Our target is a thioesterase from Pseudomonadota.

Target sequence: METNTIIEVTEDDCDDLGHLNHVTAVRYLETAREDWYRACGLYEGLPEGVYTKSGVVVNINYNYADECFLGEKVSCLTRPVSMGTKSFTLYHEIVKPNGNVAIHGENTSVIMDIEARAIVPVPDCMARHLPKRS

Starting nanobody, numbered sequentially along the chain: QVQLQESGGGLVQPGGSLRLSCAASGSDISLAVVGWYRQAPGKQREPVAISITEGVLRYAEPVKGRFTISRDNAQNKVYLQMNSLKPEDTAVYYCWLFELKTFKDSWGQGTQVTVSS

Computed backbone of the complex, before any changes:
């Protein structure tokens, strides 16, 4: 499953020259991962207040290939790459309106069960969308 | 060793506000999941507000919209702003930290919050 998160670059996101701050760009991909988790159903079927499972990033490998500018509406794409027993890898792109890829790369994450205070195996709702490593 | 010290608890009337503070040492909170748990008498300790990152926050449903977790990574502190307090919020509130590099958690000693007329 692939998701697309649309974000408009705002003044608060930019440096003094109107360029998207590189740390803020990483936060765009955080939002994109949350959208992917939601689309998988990670947050469905559990009562509020008695559960939260949450993705926790343990590795990031991103490349900065182009600049994003104030006022651009960028497409933050998320797609599954692989999973192990407790970890999974997602691929992201931030795509400019002109079609150029400004940022691309992978992150590896685990799922924390907040009530158990432990890292758990990838939940079935996510695992069905992740290729298994061979 | 990770040490967590809570402050800001006390007695407050229903509808009142308190701000809890947690000073961390021995671990960098910018590299941790941090949060607040609470335990009422005779109940299990339960999550209240969790900051996965500065931008990814989780709240228990009974406190959503009333409580706000925040962090000050430069001072290595975690905060819980509690507004519109109700008698059911009466509990010992514990600061909690989960180190991302070790997957180990640590607890503060707790601070009492009592909401009563």
């Amino acid at each position: 499953m692939e998701t697309n998160t649309i974000i408009e670059v705002t003044e608060d996101d930019c440096d003094d020259l109107g360029h998207l701050n590189h740390v803020t760009a990483v936060r765009y991909l955080e939002t994109a991962r949350e959208d992917w988790y939601r689309a998988c159903g990670l947050y469905e079927g559990l009562p509020e207040g008695v559960y939260t499972k949450s993705g926790v990033v343990v590795n990031i490998n991103y490349n900065y290939a182009d600049e994003c500018f104030l006022g651009e509406k960028v497409s933050c794409l998320t797609r599954p790459v692989s999973m192990g027993t407790k970890s999974f890898t997602l691929y992201h792109e931030i795509v400019k309106p002109n079609g150029n890829v400004a940022i691309h790369g992978e992150n590896t994450s685990v799922i924390m069960d907040i009530e158990a205070r432990a890292i758990v195996p990838v939940p079935d709702c996510m695992a069905r969308h992740l290729p298994k490593r061979s | 060793q990770v040490q967590l010290q809570e402050s800001g608890g006390g007695l407050v009337q229903p509808g009142g506000s308190l701000r809890l503070s947690c000073a961390a040492s021995g671990s960098d909170i910018s590299l941790a999941v941090v949060g607040w748990y609470r335990q009422a008498p005779g109940k299990q300790r339960e999550p209240v507000a969790i900051s996965i990152t500065e931008g990814v926050l989780r709240y228990a449903e009974p406190v959503k919209g009333r409580f706000t977790i925040s962090r000050d990574n430069a001072q290595n502190k975690v905060y819980l702003q509690m507004n519109s307090l109700k008698p059911e919020d009466t509990a010992v509130y514990y600061c909690w930290l989960f180190e991302l590099k070790t997957f180990k958690d640590s607890w503060g000693q707790g601070t009492q919050v009592t909401v009563s007329s």

Every structure and every effect on binding here comes from computation, not experiment.

## Step 1: I52M

We begin in the binder's CDR2 loop with I52M, which is predicted to reduce affinity. Isoleucine rests against target S54. Methionine keeps that contact and reaches target I114 too, but binder V56 loses touch with target E34. Perhaps that loss outweighs the extra reach. The starting design remains our incumbent, the best so far.

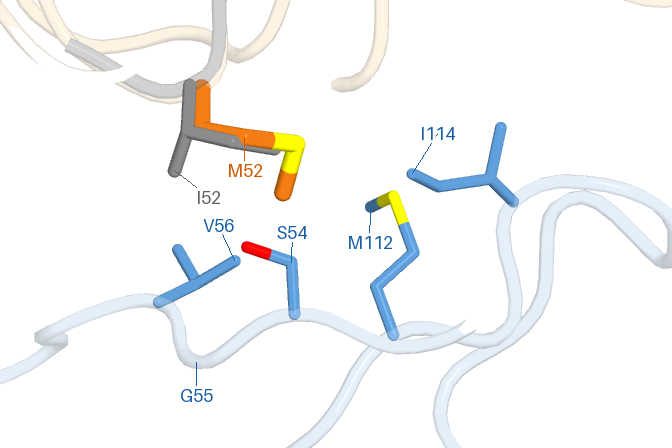
I52M near target S54, M112 and I114, with the old side chain gray, the new one orange and target residues blue. Only one of the repeated predictions is pictured each time, with dashes for its possible hydrogen bonds; the description keeps to bonds found in a majority of the models.

## Step 2: I52R

If the binder takes on I52R instead, its engagement with the target is expected to weaken. Arginine forms salt bridges with target E30 and E34, and hydrogen bonds to target S54 and the G55 backbone. That sounds attractive, but the pose shifts. Binder T53 loses target E30, binder V56 loses target E34, and the binder's acidic E54 ends up near E30. The new bonds apparently cannot repay that disruption.

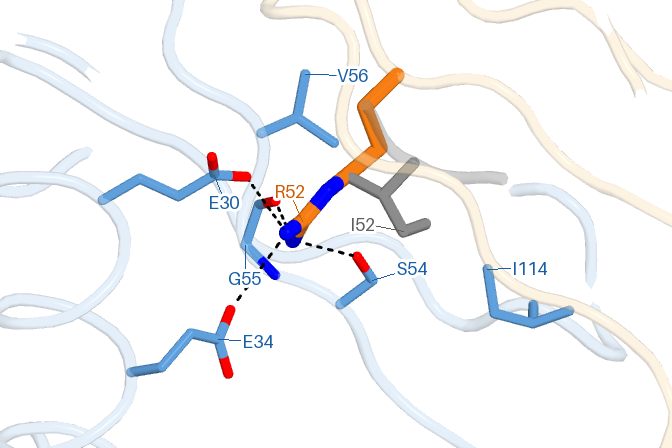
I52R with target E30, E34, S54 and G55.

## Step 3: I50T

Next, I50T, also in CDR2. Predicted outcome: about the same affinity. Both side chains lie against target I114, so the smaller, more polar threonine seems to offer enough surface for the job. With no clear gain, we keep isoleucine.

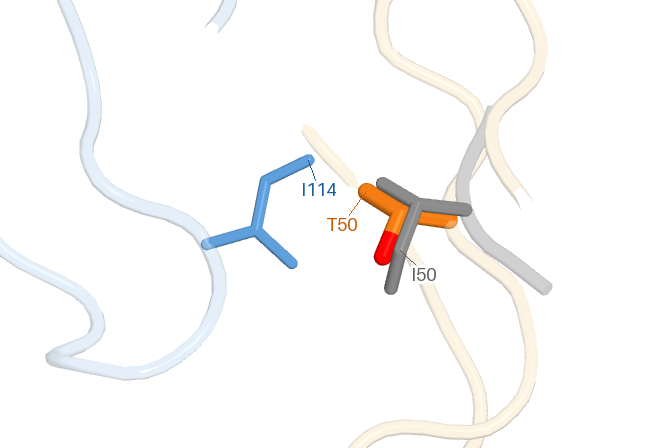
I50T beside target I114.

## Step 4: T53K

For T53K, further along the loop, the computed verdict on binding is strongly unfavorable. Threonine sits against E30, on a target helix, and hydrogen bonds to it. You might expect lysine to suit a glutamate, yet this variant cannot be placed reliably on the target. The spot may have no room for so long a side chain.

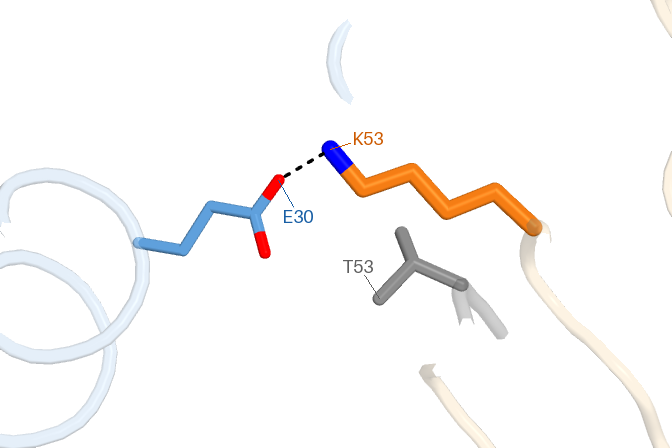
T53K beside target E30.

## Step 5: F103G

Over in CDR3, F103G is predicted to reduce affinity sharply. The phenylalanine ring covers target I119, while glycine makes no lasting contact. Back in CDR2, binder T53 and V56 also lose their packing against target E30 and E34, respectively. That suggests the ring helps seat the whole binder.

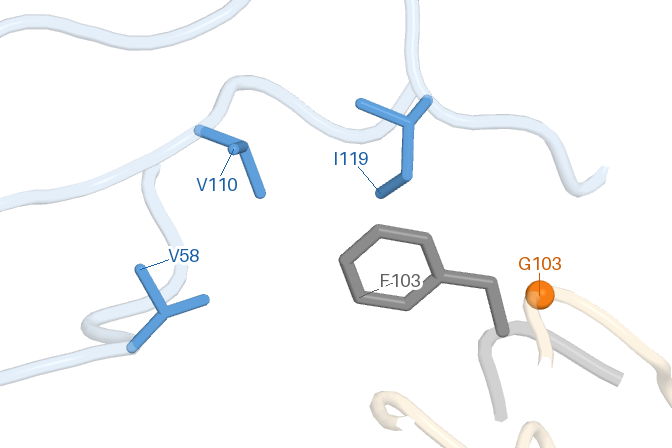
F103G with target V58, V110 and I119.

## Step 6: T53I, E54K, R58Y and D105I

Give the binder T53I, E54K, R58Y and D105I together, and its modelled engagement is severely impaired. In the incumbent, T53 hydrogen bonds to target E30, while E54, R58 and CDR3's D105 form salt bridges with target R27, E34 and R117, respectively. None of the replacements preserves that chemistry. No trustworthy complex emerges, and we cannot divide the blame.

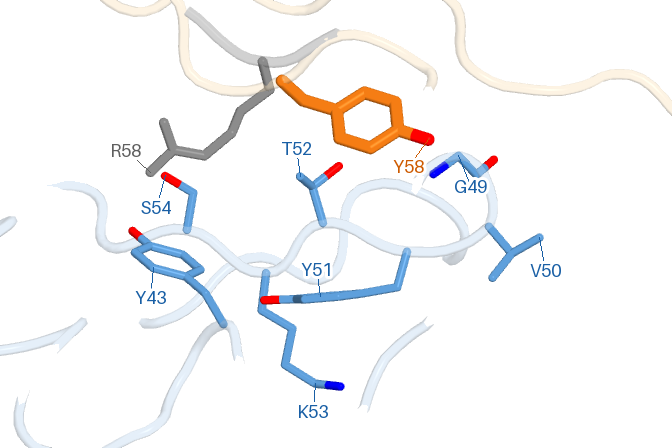
R58Y near target Y43, Y51 and S54, with the variant laid onto the earlier design's pose.

## Step 7: I52M, G55Y, V56I and D105G

Now consider I52M, G55Y, V56I and D105G. Predicted outcome: a gain of affinity. In CDR2, M52 keeps target S54 and adds the hydrophobic M112 and I114. Binder G55 only grazed target E30, whereas Y55 leans on target R27, and aromatic rings often pair well with arginine. Binder I56 stays against target E30 and E34. In CDR3, G105 gives up the salt bridge to target R117, and the unchanged F103 picks up target V110.

Broader packing plausibly explains the gain, but remember that I52M alone fared worse, so the credit belongs to the combination. All four changes enter the new incumbent.

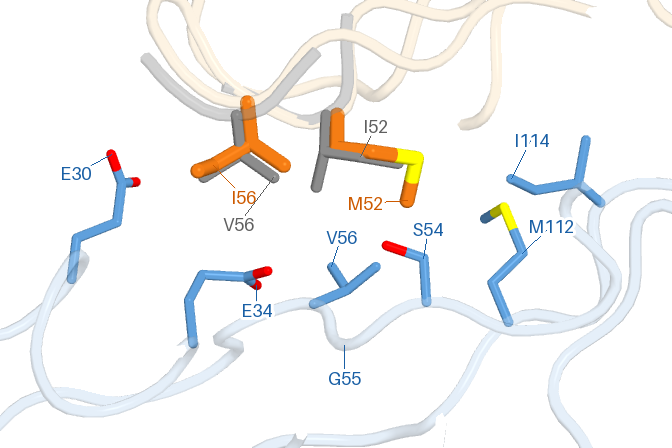
I52M and V56I with target E30, E34, S54, M112 and I114.

## Step 8: F103T

We return to CDR3 for F103T, and the predicted effect on binding is unfavorable. The incumbent's ring spans target V58, V110 and I119, a hydrophobic patch. Threonine merely brushes I119. Like glycine earlier, it seems too small to cover this surface, and phenylalanine stays.

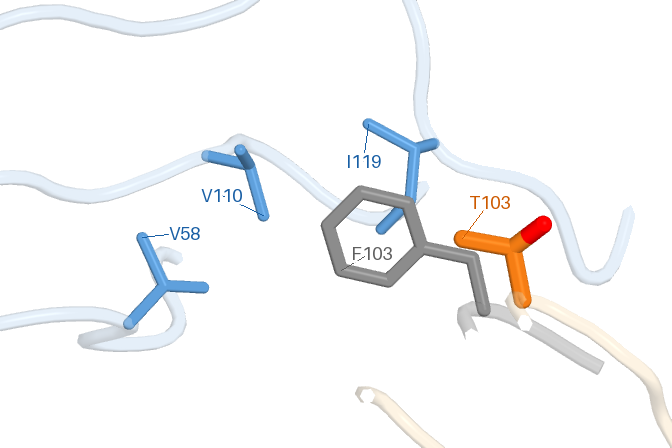
F103T with target V58, V110 and I119.

## Step 9: Y59F

Y59F, at the end of CDR2, is predicted to enhance affinity. Tyrosine only skims the target loop at G49, V50 and Y51. With phenylalanine, the binder's backbone hydrogen bonds to the backbone of target G49. The ring itself does not make that bond, so removing the hydroxyl may let the two main chains settle together. F59 joins the incumbent.

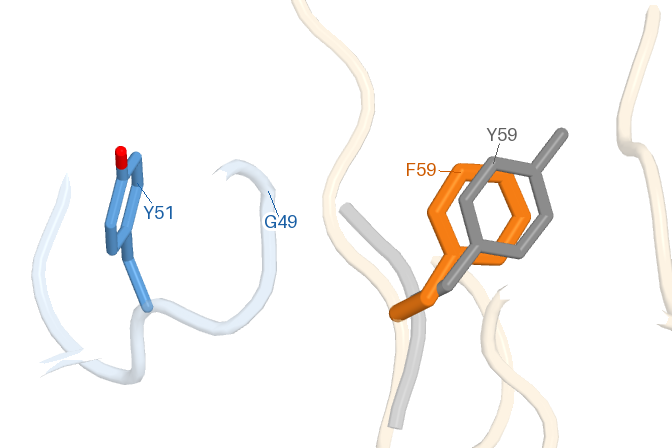
Y59F beside target G49 and Y51.

## Step 10: R58G

If the binder takes on R58G, one position earlier, we expect its engagement to suffer badly. Think of what this arginine does: it forms a salt bridge with target E34, hydrogen bonds to target Y43 and S54, and lies against target Y51 and I114. Glycine has no side chain for any of that, and the variant finds no convincing placement. R58 looks like an anchor.

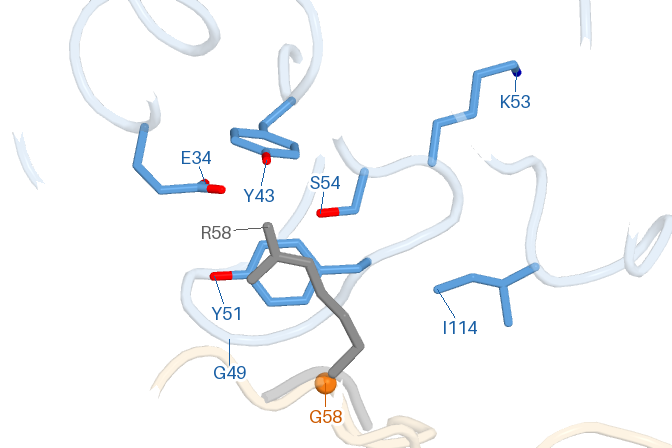
R58G with target E34, Y43, Y51, S54 and I114.

## Step 11: T53I

Now T53I on its own. Predicted outcome: a large loss of affinity. Isoleucine is branched like threonine but lacks the hydroxyl, and the hold on target E30 disappears. Binder E54 gains a salt bridge with target R33 but approaches the like-charged E30. Binder M52, F59 and F103 also lose their respective contacts with target M112, G49 and V110. One small polar residue may be keeping much of the interface aligned.

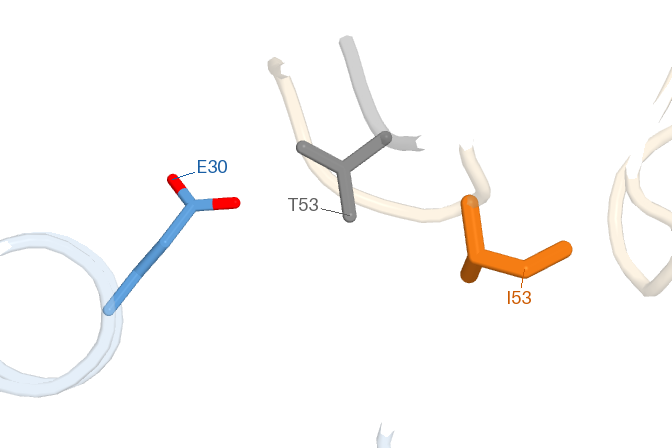
T53I beside target E30.

## Step 12: L57F

For L57F, again in CDR2, the computed call on binding is unfavorable. Leucine and phenylalanine both make only glancing contact with target G49, so the contacts do not explain this result. The incumbent keeps leucine.

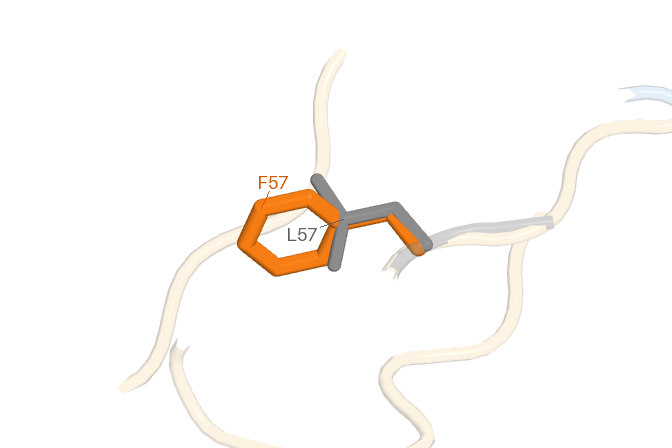
L57F, with no target residue close enough to be drawn.

## Step 13: V33L, M52R, Y55R and R58F

The set V33L, M52R, Y55R and R58F is predicted to reduce affinity greatly. In the incumbent, CDR1's V33 touches target V56 and M112, and M52 shares that largely nonpolar surface. The changes enlarge the first and charge the second, put a positive residue where Y55 meets target R27, and remove R58's polar bonds. Any of these could hurt, but without a dependable structure we cannot say which does.

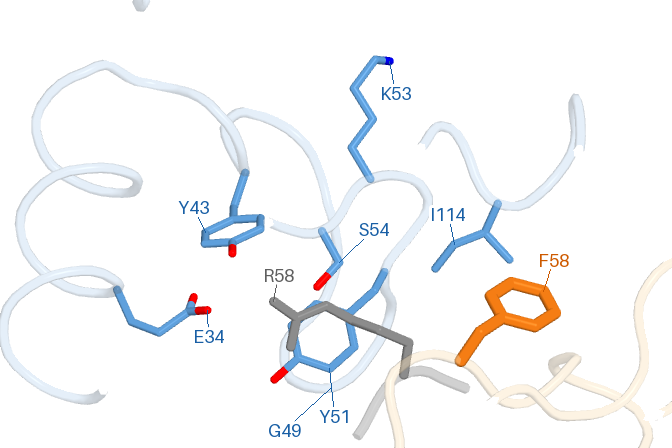
R58F with target E34, Y43, Y51, S54 and I114.

## Step 14: Y55L, I56L, R58K and W96Y

With Y55L, I56L, R58K and W96Y, engagement is expected to be far weaker, and the binder's placement is uncertain. Lysine keeps the charge that suits target E34, but may not reproduce arginine's spread of hydrogen bonds. Tyrosine offers less surface than CDR3's W96 lays against target M112 and R117. The leucines also reshape side chains that meet target R27, E30 and E34, so the cause remains open.

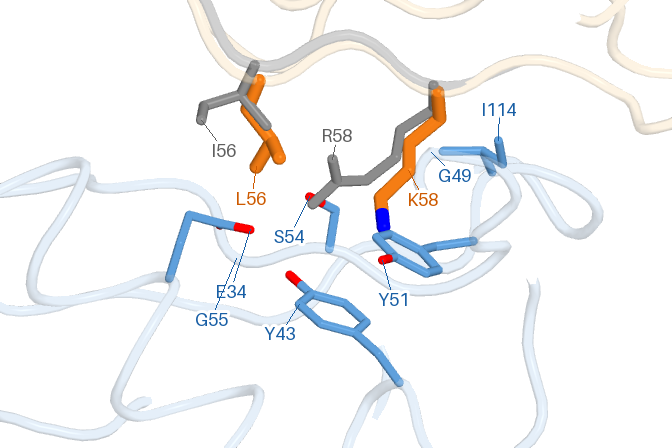
R58K and I56L near target E34, Y43 and S54, with the variant laid onto the earlier design's pose.

## Step 15: F98Y

Next is F98Y, in CDR3. Predicted outcome: a steep loss of affinity. Phenylalanine nestles against target M112 and I119, and with just a hydroxyl added, no reliable bound arrangement appears. That hydrophobic spot may offer neither room nor a hydrogen bonding partner for the new group.

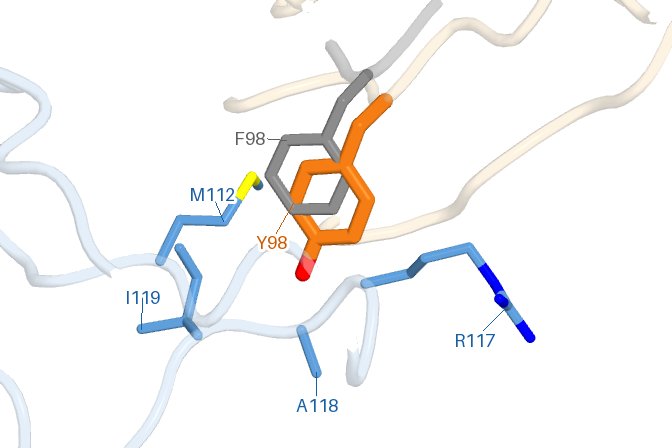
F98Y with target M112, R117, A118 and I119.

## Step 16: L100V

For L100V, in the same loop, the modelled effect on binding is favorable. Leucine contacts target V56, while valine, though smaller, touches both V56 and V58 on that target strand. Its branching close to the backbone may fit this surface more snugly. V100 is carried into the incumbent.

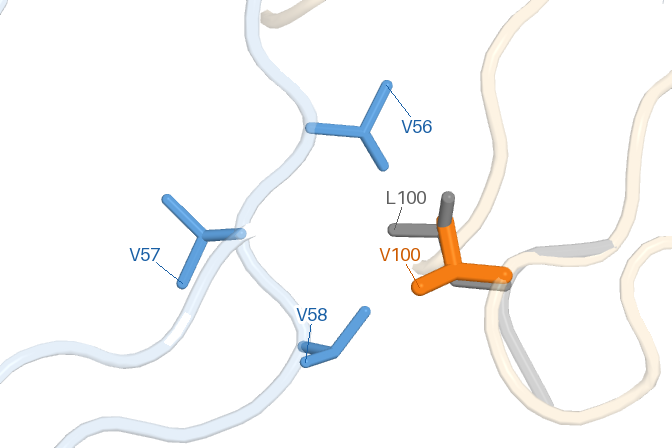
L100V with target V56, V57 and V58.

## Step 17: R58W, F59K, W96Y and V100L

Together, R58W, F59K, W96Y and V100L are predicted to reduce affinity drastically. Tryptophan cannot supply R58's salt bridge to target E34, lysine replaces the residue bonded to target G49, and tyrosine shrinks the ring against target M112 and R117. V100L undoes the previous gain. With no credible complex to inspect, these remain possible causes, and the incumbent stands.

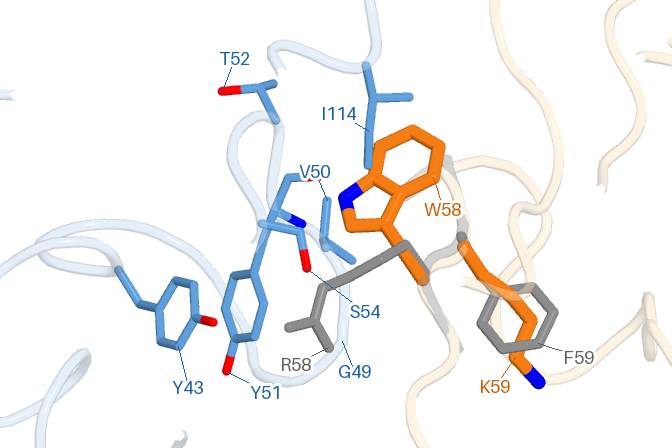
R58W and F59K near target Y43, G49, Y51 and S54, with the variant laid onto the earlier design's pose.

## What this target wants

The best design overall carries I52M, G55Y, V56I, Y59F, L100V and D105G. Its predicted binding is far better than the starting design's, and its interface is modelled with confidence.

Final sequence: QVQLQESGGGLVQPGGSLRLSCAASGSDISLAVVGWYRQAPGKQREPVAISMTEYILRFAEPVKGRFTISRDNAQNKVYLQMNSLKPEDTAVYYCWLFEVKTFKGSWGQGTQVTVSS

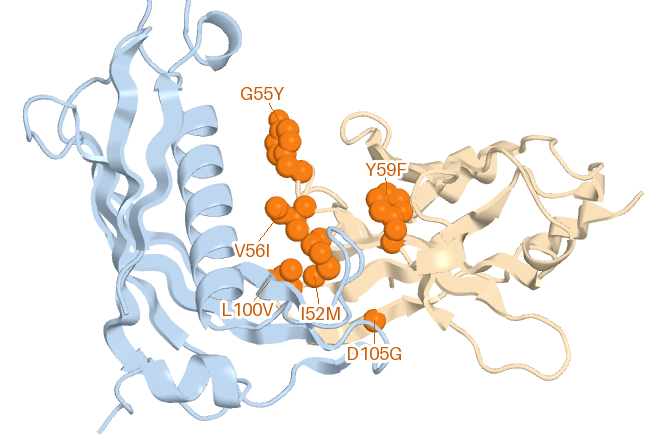
The final complex, with the target pale blue, the binder pale orange and the side chains that differ from the start as orange spheres.

So what do the predictions favor? First, two polar anchors in CDR2: a small hydrogen bond donor, T53, for target E30, and R58 for target E34, Y43 and S54. Every variant that replaces either fares far worse.

Second, they favor closely fitted hydrophobic side chains over target V56, V58, V110, M112 and I119. That means phenylalanine at binder positions 98 and 103 and a compact valine at 100, alongside V33 and W96, which are never changed alone. Binder I50 and the untested framework residues Y37, P47 and W107 extend the interface over target I114 and R117.

Third, they favor phenylalanine over tyrosine at binder position 59, and M52, Y55, I56 and G105 as a group.

They argue against shrinking binder F103, adding a hydroxyl to F98 or putting phenylalanine at 57. And be wary of judging a design by its salt bridges: here, one variant adds them and loses predicted affinity, while another gives one up, packs more broadly and gains.